Researcher: Which surface of the target does this binder cover? The target is a putative CheW protein from Halanaerobiales, and the design is an 85-residue helical minibinder.

Target sequence: MQVSTEEKDVNLEARKQFVIFQLGEEEYGVSITNSKEIIKPTKITNVPNTPDYVLGVINLRGQIVPVVDLRKRFNIKGADTDKQRIITVEVKGNLIGLMVDGVNEVVWFEESKIESAPEVDTDIKQEYIAGIGKIDERLIVLIDLEKLLFEDKEIEASI

Starting design: NNSEDEEEKLVERYVDMAESFREEALELVKNNASVKEIRKFFRKVRKALRELSPYIGLYGAFLVLYEAADAQKGNEAFKEYLKEQ

Backbone model:
């Protein structure tokens, strides 16, 4: 029976690492291979007339890094706290900052514990969800950063 | 310090560029600019972004283009320009 060999070897040995963070009352994750560092909020210089979920830009060691407020991007209600952090991520070779309500931990998920869940989170479009991770009793929405950050097709087409 | 001044200069250049291009885009709409003038404008924007490419990424460039395009949403010549793209 060779089918069980494929399932056993690949799914149980393959692990993905994610940075787990808070937006409102729920937990979300992004792949650590995209994550570069986690910093406390610093001066963010507003860029007028950008989408309302773009807080502005920071200078991170000589690079202009736009900072996206994920709570606003997902239209999630909540209050700012002193636990807010910026997770810098690399998407398509470009550095972007993600403002989140707090960073909880970094975890490993076995790929067998990552599920498709098209109707688990109705507040976030399914196209932005890479999957659902389960840790004990916690369900973690795993985000597809590329789809999330570059999905404005009208502007991209005009370029 | 010099490094802090240089960091502030870079951010200031980026923000000033984004605002300047948006204001120019608003003026194109106000003056009923042709498709040719709109094409020339976006060529200028992309050239400026290329000169800053060591310091900005694609998303930073996208935001500048977004502001310039947003200023022209609903304009008929801009709609025609988009069809060419």

Modeller: It covers a largely hydrophobic stretch of strands, including the target's V57, I64, P66 and I96, flanked by the loop from T45 to P51 and by helical L149 and F150. The binder meets it with helix 1, helix 3 and the loop leading into helix 3. All structures here, and all verdicts on whether binding improves, weakens or holds, are computed rather than measured. Each variant is compared with the parent sequence, meaning the best design so far.

Researcher: What does G60A+L65I+Q85N do to the binder?

Modeller: It is predicted to be harmful. In the parent sequence, helix 3 residues G60 and L65 respectively graze target P66 and rest against target I159, while terminal Q85 brushes target A157 and S158. The variant has no reliable placement on the target, so contacts cannot single out a cause.

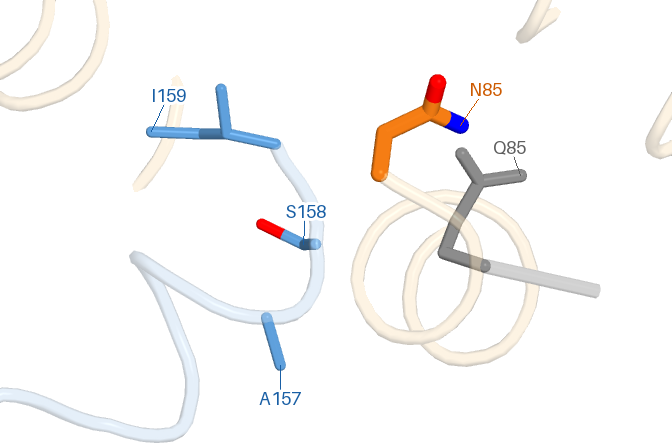
Binder Q85N is shown with the old side chain in gray, the new one in orange, and target A157, S158 and I159 in blue. These views use one predicted model apiece and draw its polar contacts as dashes; the text counts only contacts that most of the models share.

Researcher: What about L65F alone?

Modeller: That is also predicted to be harmful. Leucine lies against target I159, whereas phenylalanine leaves the complex uncertain. Both are hydrophobic, so shape may matter here.

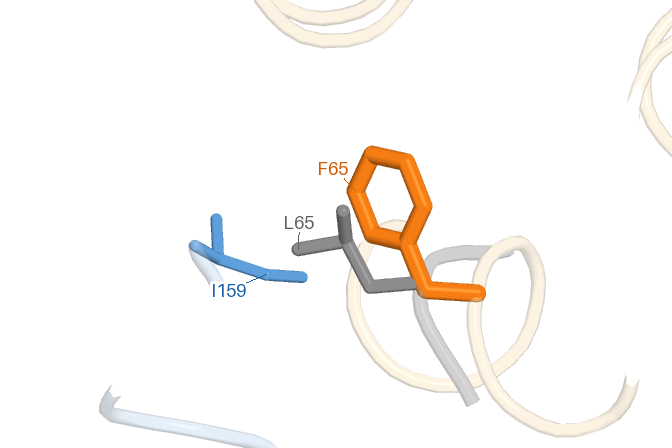
Binder L65F is shown with target I159.

Researcher: How does R22A+Y59E+K73R fare?

Modeller: The prediction is that it is harmful. Binder R22 in helix 1 meets target N49, and loop residue K73 skims target E154. Binder Y59 in helix 3 nestles among target P66, V68, I96, L149 and F150. Burying a charged glutamate there would plausibly be costly, but the variant has no dependable pose, and the substitutions come together.

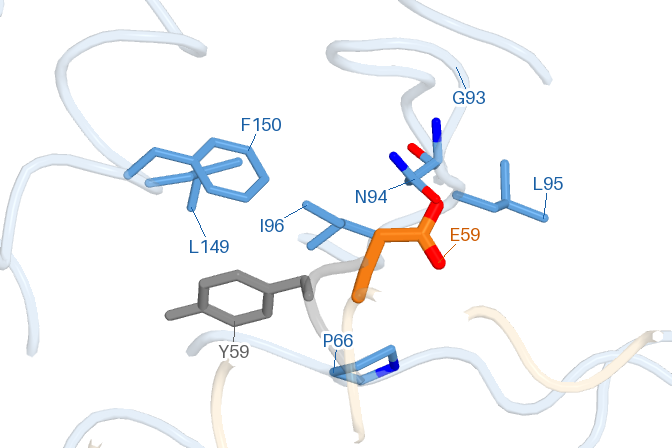
Binder Y59E is overlaid on the parent sequence's pose, with target P66, I96, L149 and F150.

Researcher: And F62W?

Modeller: It is predicted to be helpful, and it joins the parent sequence. This helix 3 phenylalanine contacts target I155 and E156; tryptophan keeps I155 and reaches target P51. The larger ring probably bridges these nonpolar side chains better, although binder Y14 loses contact with target V47.

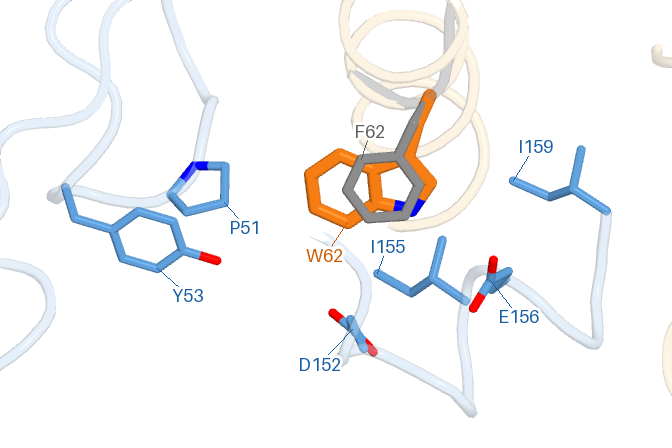
Binder F62W is shown with target P51, Y53, I155 and E156.

Researcher: What happens with E7Y+V11N+P54N+G57H?

Modeller: This set is predicted to be very harmful. In helix 1, binder E7 has a backbone hydrogen bond with target N59, and V11 touches target T45, N59 and I64. In the binder's loop, P54 has a backbone hydrogen bond with target Q63, and G57 grazes target I64 and N94. No trustworthy pose remains. Losing valine's nonpolar surface or proline's rigidity could contribute.

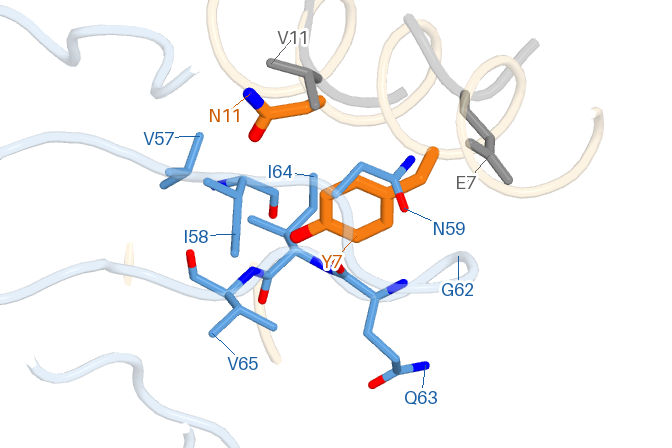
Binder V11N and E7Y are overlaid on the parent sequence's pose, with target V57, N59, Q63 and I64.

Researcher: What happens with Y14F+E67K?

Modeller: This pair is predicted to be very helpful, and both are carried forward. In helix 1, F14 keeps tyrosine's contacts with target V57 and I64 while shedding the hydroxyl. In helix 3, K67 keeps glutamate's contacts with target N49 and T50, adds target V47, and hydrogen-bonds to the backbone of target P48. Binder R22 also gains a hydrogen bond to target N49. Lysine can donate to a backbone carbonyl as glutamate cannot, and phenylalanine may better suit the nonpolar strands, but their shares cannot be separated.

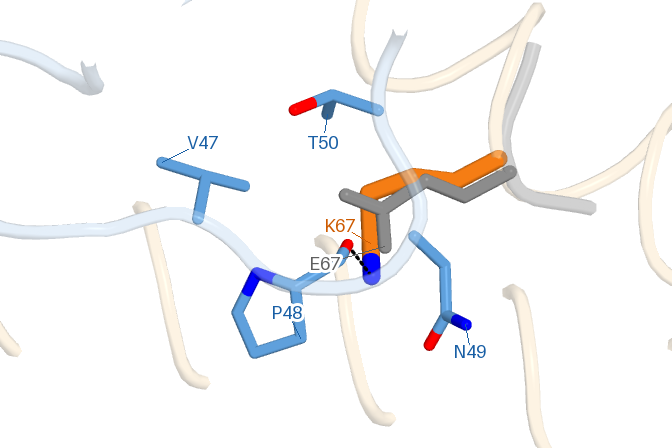
Binder E67K is shown with target V47, P48, N49 and T50.

Researcher: How about E6K+I56R+G57S+Y59V?

Modeller: It is predicted to be severely harmful, and the binder sits differently. Binder I56 leans on target I64, whereas R56 only brushes target Q63. Binder V59 retains none of tyrosine's contacts, S57 makes no lasting contact, and position 6 makes none either way. Stripping hydrophobic surface from both the loop and helix 3 is a likely explanation.

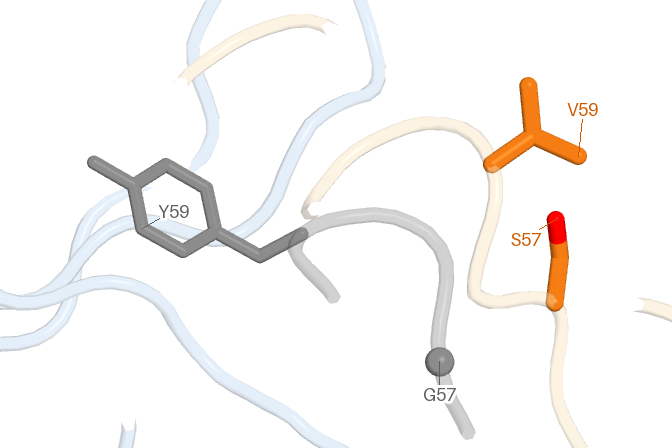
Binder Y59V and G57S are shown with the old binder laid onto the new pose.

Researcher: What does G60T do?

Modeller: It is predicted to be very harmful, so the parent sequence stands. Where glycine grazes target P66, threonine hydrogen-bonds to the backbone of target I64, and binder R46 gains a bond to the backbone of target S158. However, binder V11 loses target I64, and binder L63 loses target P66. In this setting, the added side chain may disturb the neighbouring fit by more than the bonds repay.

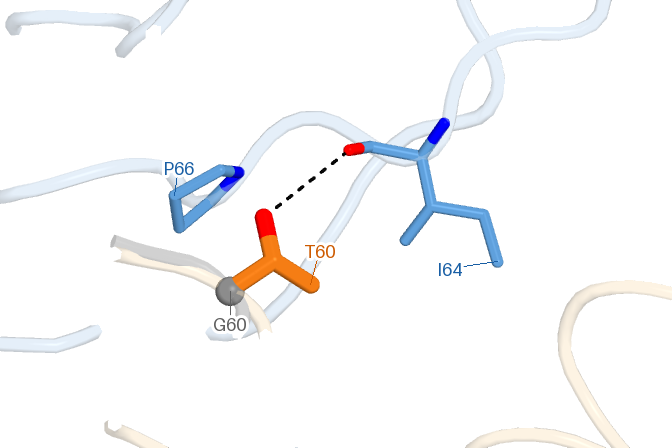
Binder G60T is shown with target I64 and P66.

Researcher: And V11F+R22Q+Y59F?

Modeller: Together they are predicted to be strongly harmful. They alter the binder's contact with target T45, N59 and I64, its hydrogen bond to target N49, and its ring beside target L149 and F150. The variant cannot be placed with confidence, so whether conservative Y59F would be tolerated alone stays open.

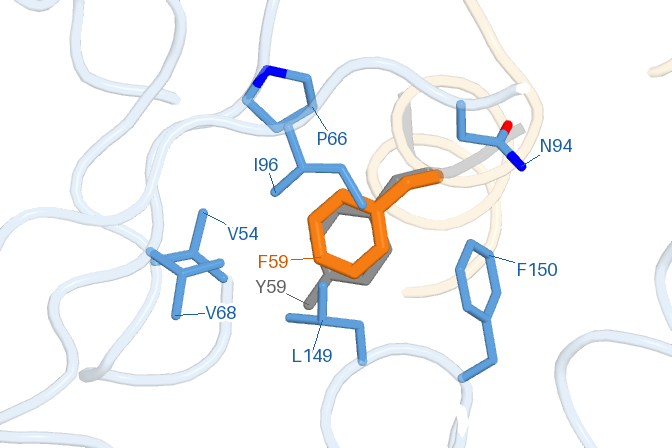
Binder Y59F is shown with target P66, V68, I96, L149 and F150.

Researcher: What comes of E23K+L58G+G60T?

Modeller: The combination is predicted to be helpful and becomes the parent sequence. Position 23 in helix 1 stays off the interface. At the start of helix 3, G58 gives up leucine's packing against target N94 but keeps the backbone hydrogen bond, and binder Y59 gains its own to N94. Binder T60 now both bonds to and rests against target I64. Binder W62 picks up target E156, while V11, F14 and L63 lose target I64, V57 and P66 respectively.

Since G60T alone is predicted to be very harmful, context matters. Perhaps removing leucine lets the helix settle around threonine, though a contribution from E23K is not excluded.

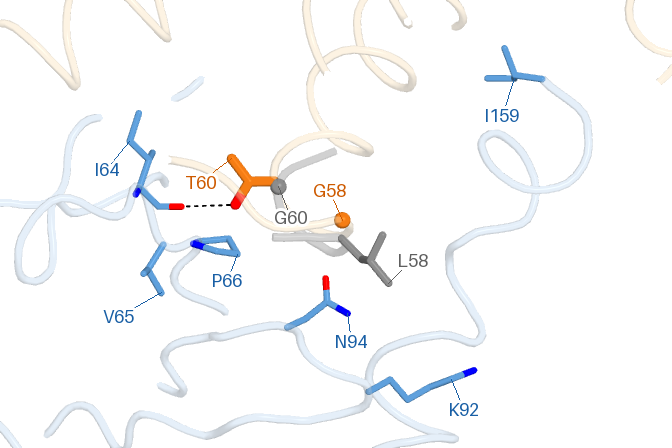
Binder L58G and G60T are shown with target I64, P66 and N94.

Researcher: How does E7D+L52M+Q72F+L82E compare?

Modeller: It is predicted to be helpful, and all four are kept. Binder D7 retains glutamate's contacts with target N59 and adds a further hydrogen bond to it, perhaps because the shorter side chain is better placed. M52 in helix 2 newly skims target I64, position 72 in helix 3 stays out of contact, and E82 in helix 4 loses leucine's faint touch on target S158 and I159.

Elsewhere, binder F14 regains target V57 and Y59 reaches target I155. Binder K67 bonds to target N49 but leaves V47, and binder W62 leaves target D152 and E156. No single substitution can claim the gain.

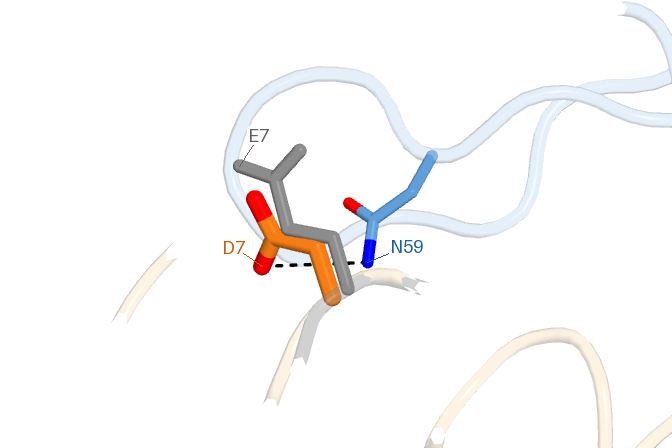
Binder E7D is shown with target N59.

Researcher: What about R50M+G57Q?

Modeller: It is predicted to be harmless, making little difference, and is not adopted. Position 50 in helix 2 has no lasting contact either way. Where G57 grazes target N94, glutamine lies against it and hydrogen-bonds to the backbones of target G93 and L95. Binder L10 also gains target G62. The contacts do not explain why these additions bring no benefit.

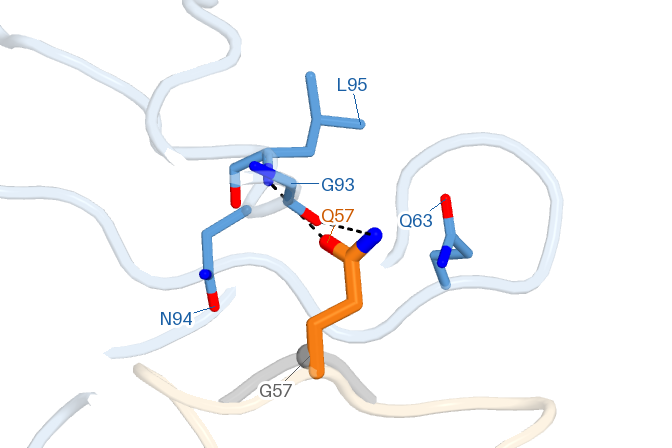
Binder G57Q is shown with target Q63, G93, N94 and L95.

Researcher: And I56W+G57S+Y59V+L63T?

Modeller: That variant is predicted to be very harmful, with no credible bound arrangement. In the parent sequence, I56 covers target I64, G57 lies near target N94, Y59 occupies the hydrophobic patch, and L63 in helix 3 meets target T50 and V54. Shrinking Y59 is again a suspect, though it is not isolated.

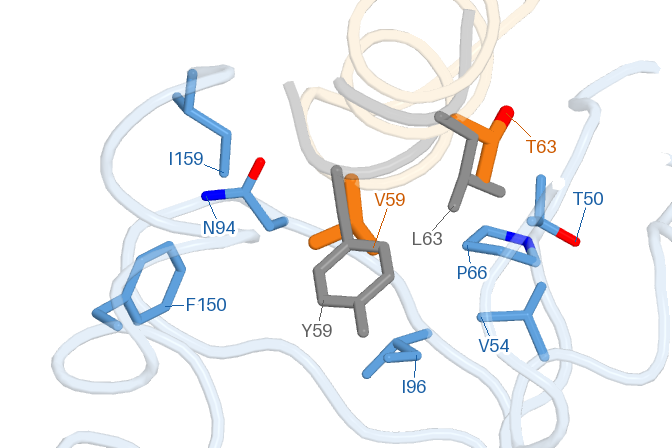
Binder Y59V and L63T are shown with target T50, V54, P66, I96 and F150.

Researcher: What does L63V do by itself?

Modeller: It is predicted to be harmless but no better, so leucine stays. Valine holds the same contacts with target T50 and V54, while binder K67 gains target V47 and T60 loses its packing against target I64. A smaller aliphatic side chain seems sufficient here.

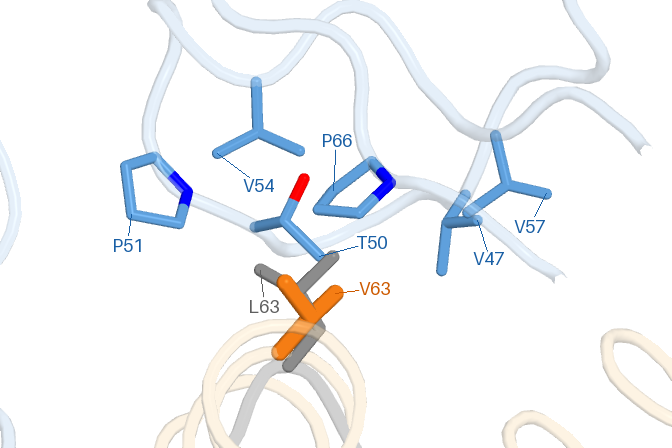
Binder L63V is shown with target V47, T50, V54 and P66.

Researcher: How does G58M fare?

Modeller: This too is predicted to be harmless, about level with the parent sequence, which keeps glycine. Methionine preserves the backbone hydrogen bond with target N94 and reaches target F150, I155 and I159. Binder R46 gains a bond to the backbone of target S158, but Y59 loses its bond with target N94. The gains and losses may cancel; evidently T60 does not require a tiny residue at 58.

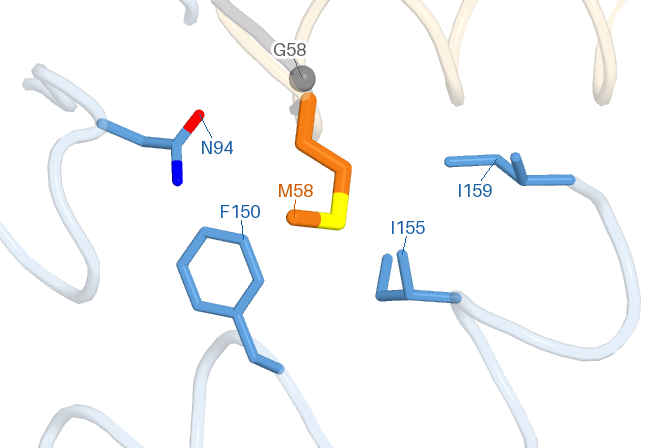
Binder G58M is shown with target N94, F150, I155 and I159.

Researcher: What about F14N+Y66Q?

Modeller: It is predicted to be very harmful. Binder F14 covers target V57 and I64, whereas asparagine makes no lasting contact. Binder Y66 in helix 3 lies along target N49, T50 and P51, whereas glutamine meets target K153 and I155. The binder shifts, with D7 losing target N59 and L10 losing target I64. New contacts from binder V15, Y59 and W62 to target P48, L149 and F150 do not compensate. One or both rings probably help hold the binder in register.

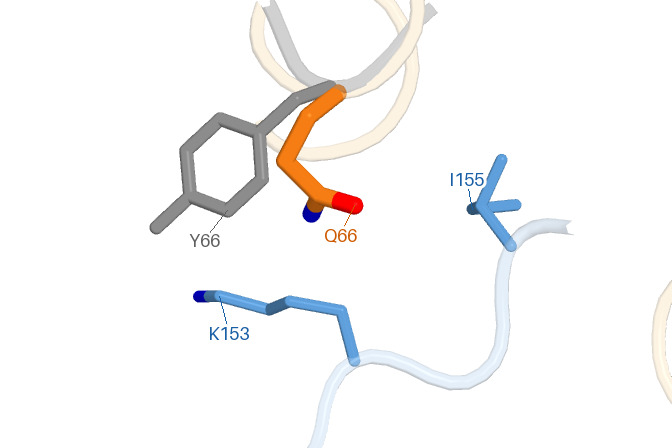
Binder Y66Q is shown with target K153 and I155, with the old binder laid onto the new pose.

Researcher: Which design comes out best overall?

Modeller: The one carrying E7D+Y14F+E23K+L52M+L58G+G60T+F62W+E67K+Q72F+L82E. It is predicted to be far better than the start, and its interface is modelled with confidence.

Final sequence: NNSEDEDEKLVERFVDMAESFRKEALELVKNNASVKEIRKFFRKVRKALREMSPYIGGYTAWLVLYKAADAFKGNEAFKEYEKEQ

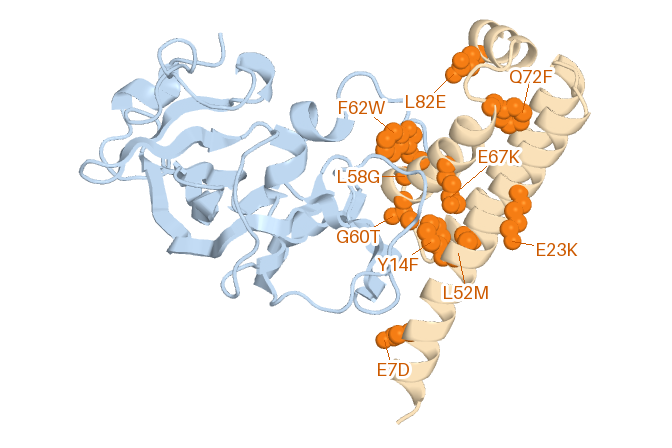
The final complex is shown with the target in pale blue, the binder in pale orange, and side chains that differ from the start as orange spheres.

Researcher: What does this target want from a binder?

Modeller: The predictions favor a hydrophobic centre edged with hydrogen bonds. Binder Y59 fills the patch around target P66, I96 and F150, while nonpolar L10, F14 and I56 cover target I64, and V11 meets target T45 and N59. A large aromatic, W62, bridges target P51 and I155. Aromatic Y66 and a leucine or valine at binder position 63 sit against target T50.

The favored polar contacts link binder D7 to target N59, and binder R22 and K67 to the target loop around N49. Backbone hydrogen bonds tie binder P54 and Y55 to target Q63 and I64, and binder G58 and Y59 to target N94. Binder T60 is favored only in company, arriving with L58G and E23K.

The predictions argue against G60T alone and phenylalanine at binder position 65. They also discourage replacing Y59 or making F14 and Y66 small and polar, though that evidence comes from combined substitutions. Extra contacts, as at binder positions 57 and 58, do not by themselves improve predicted binding.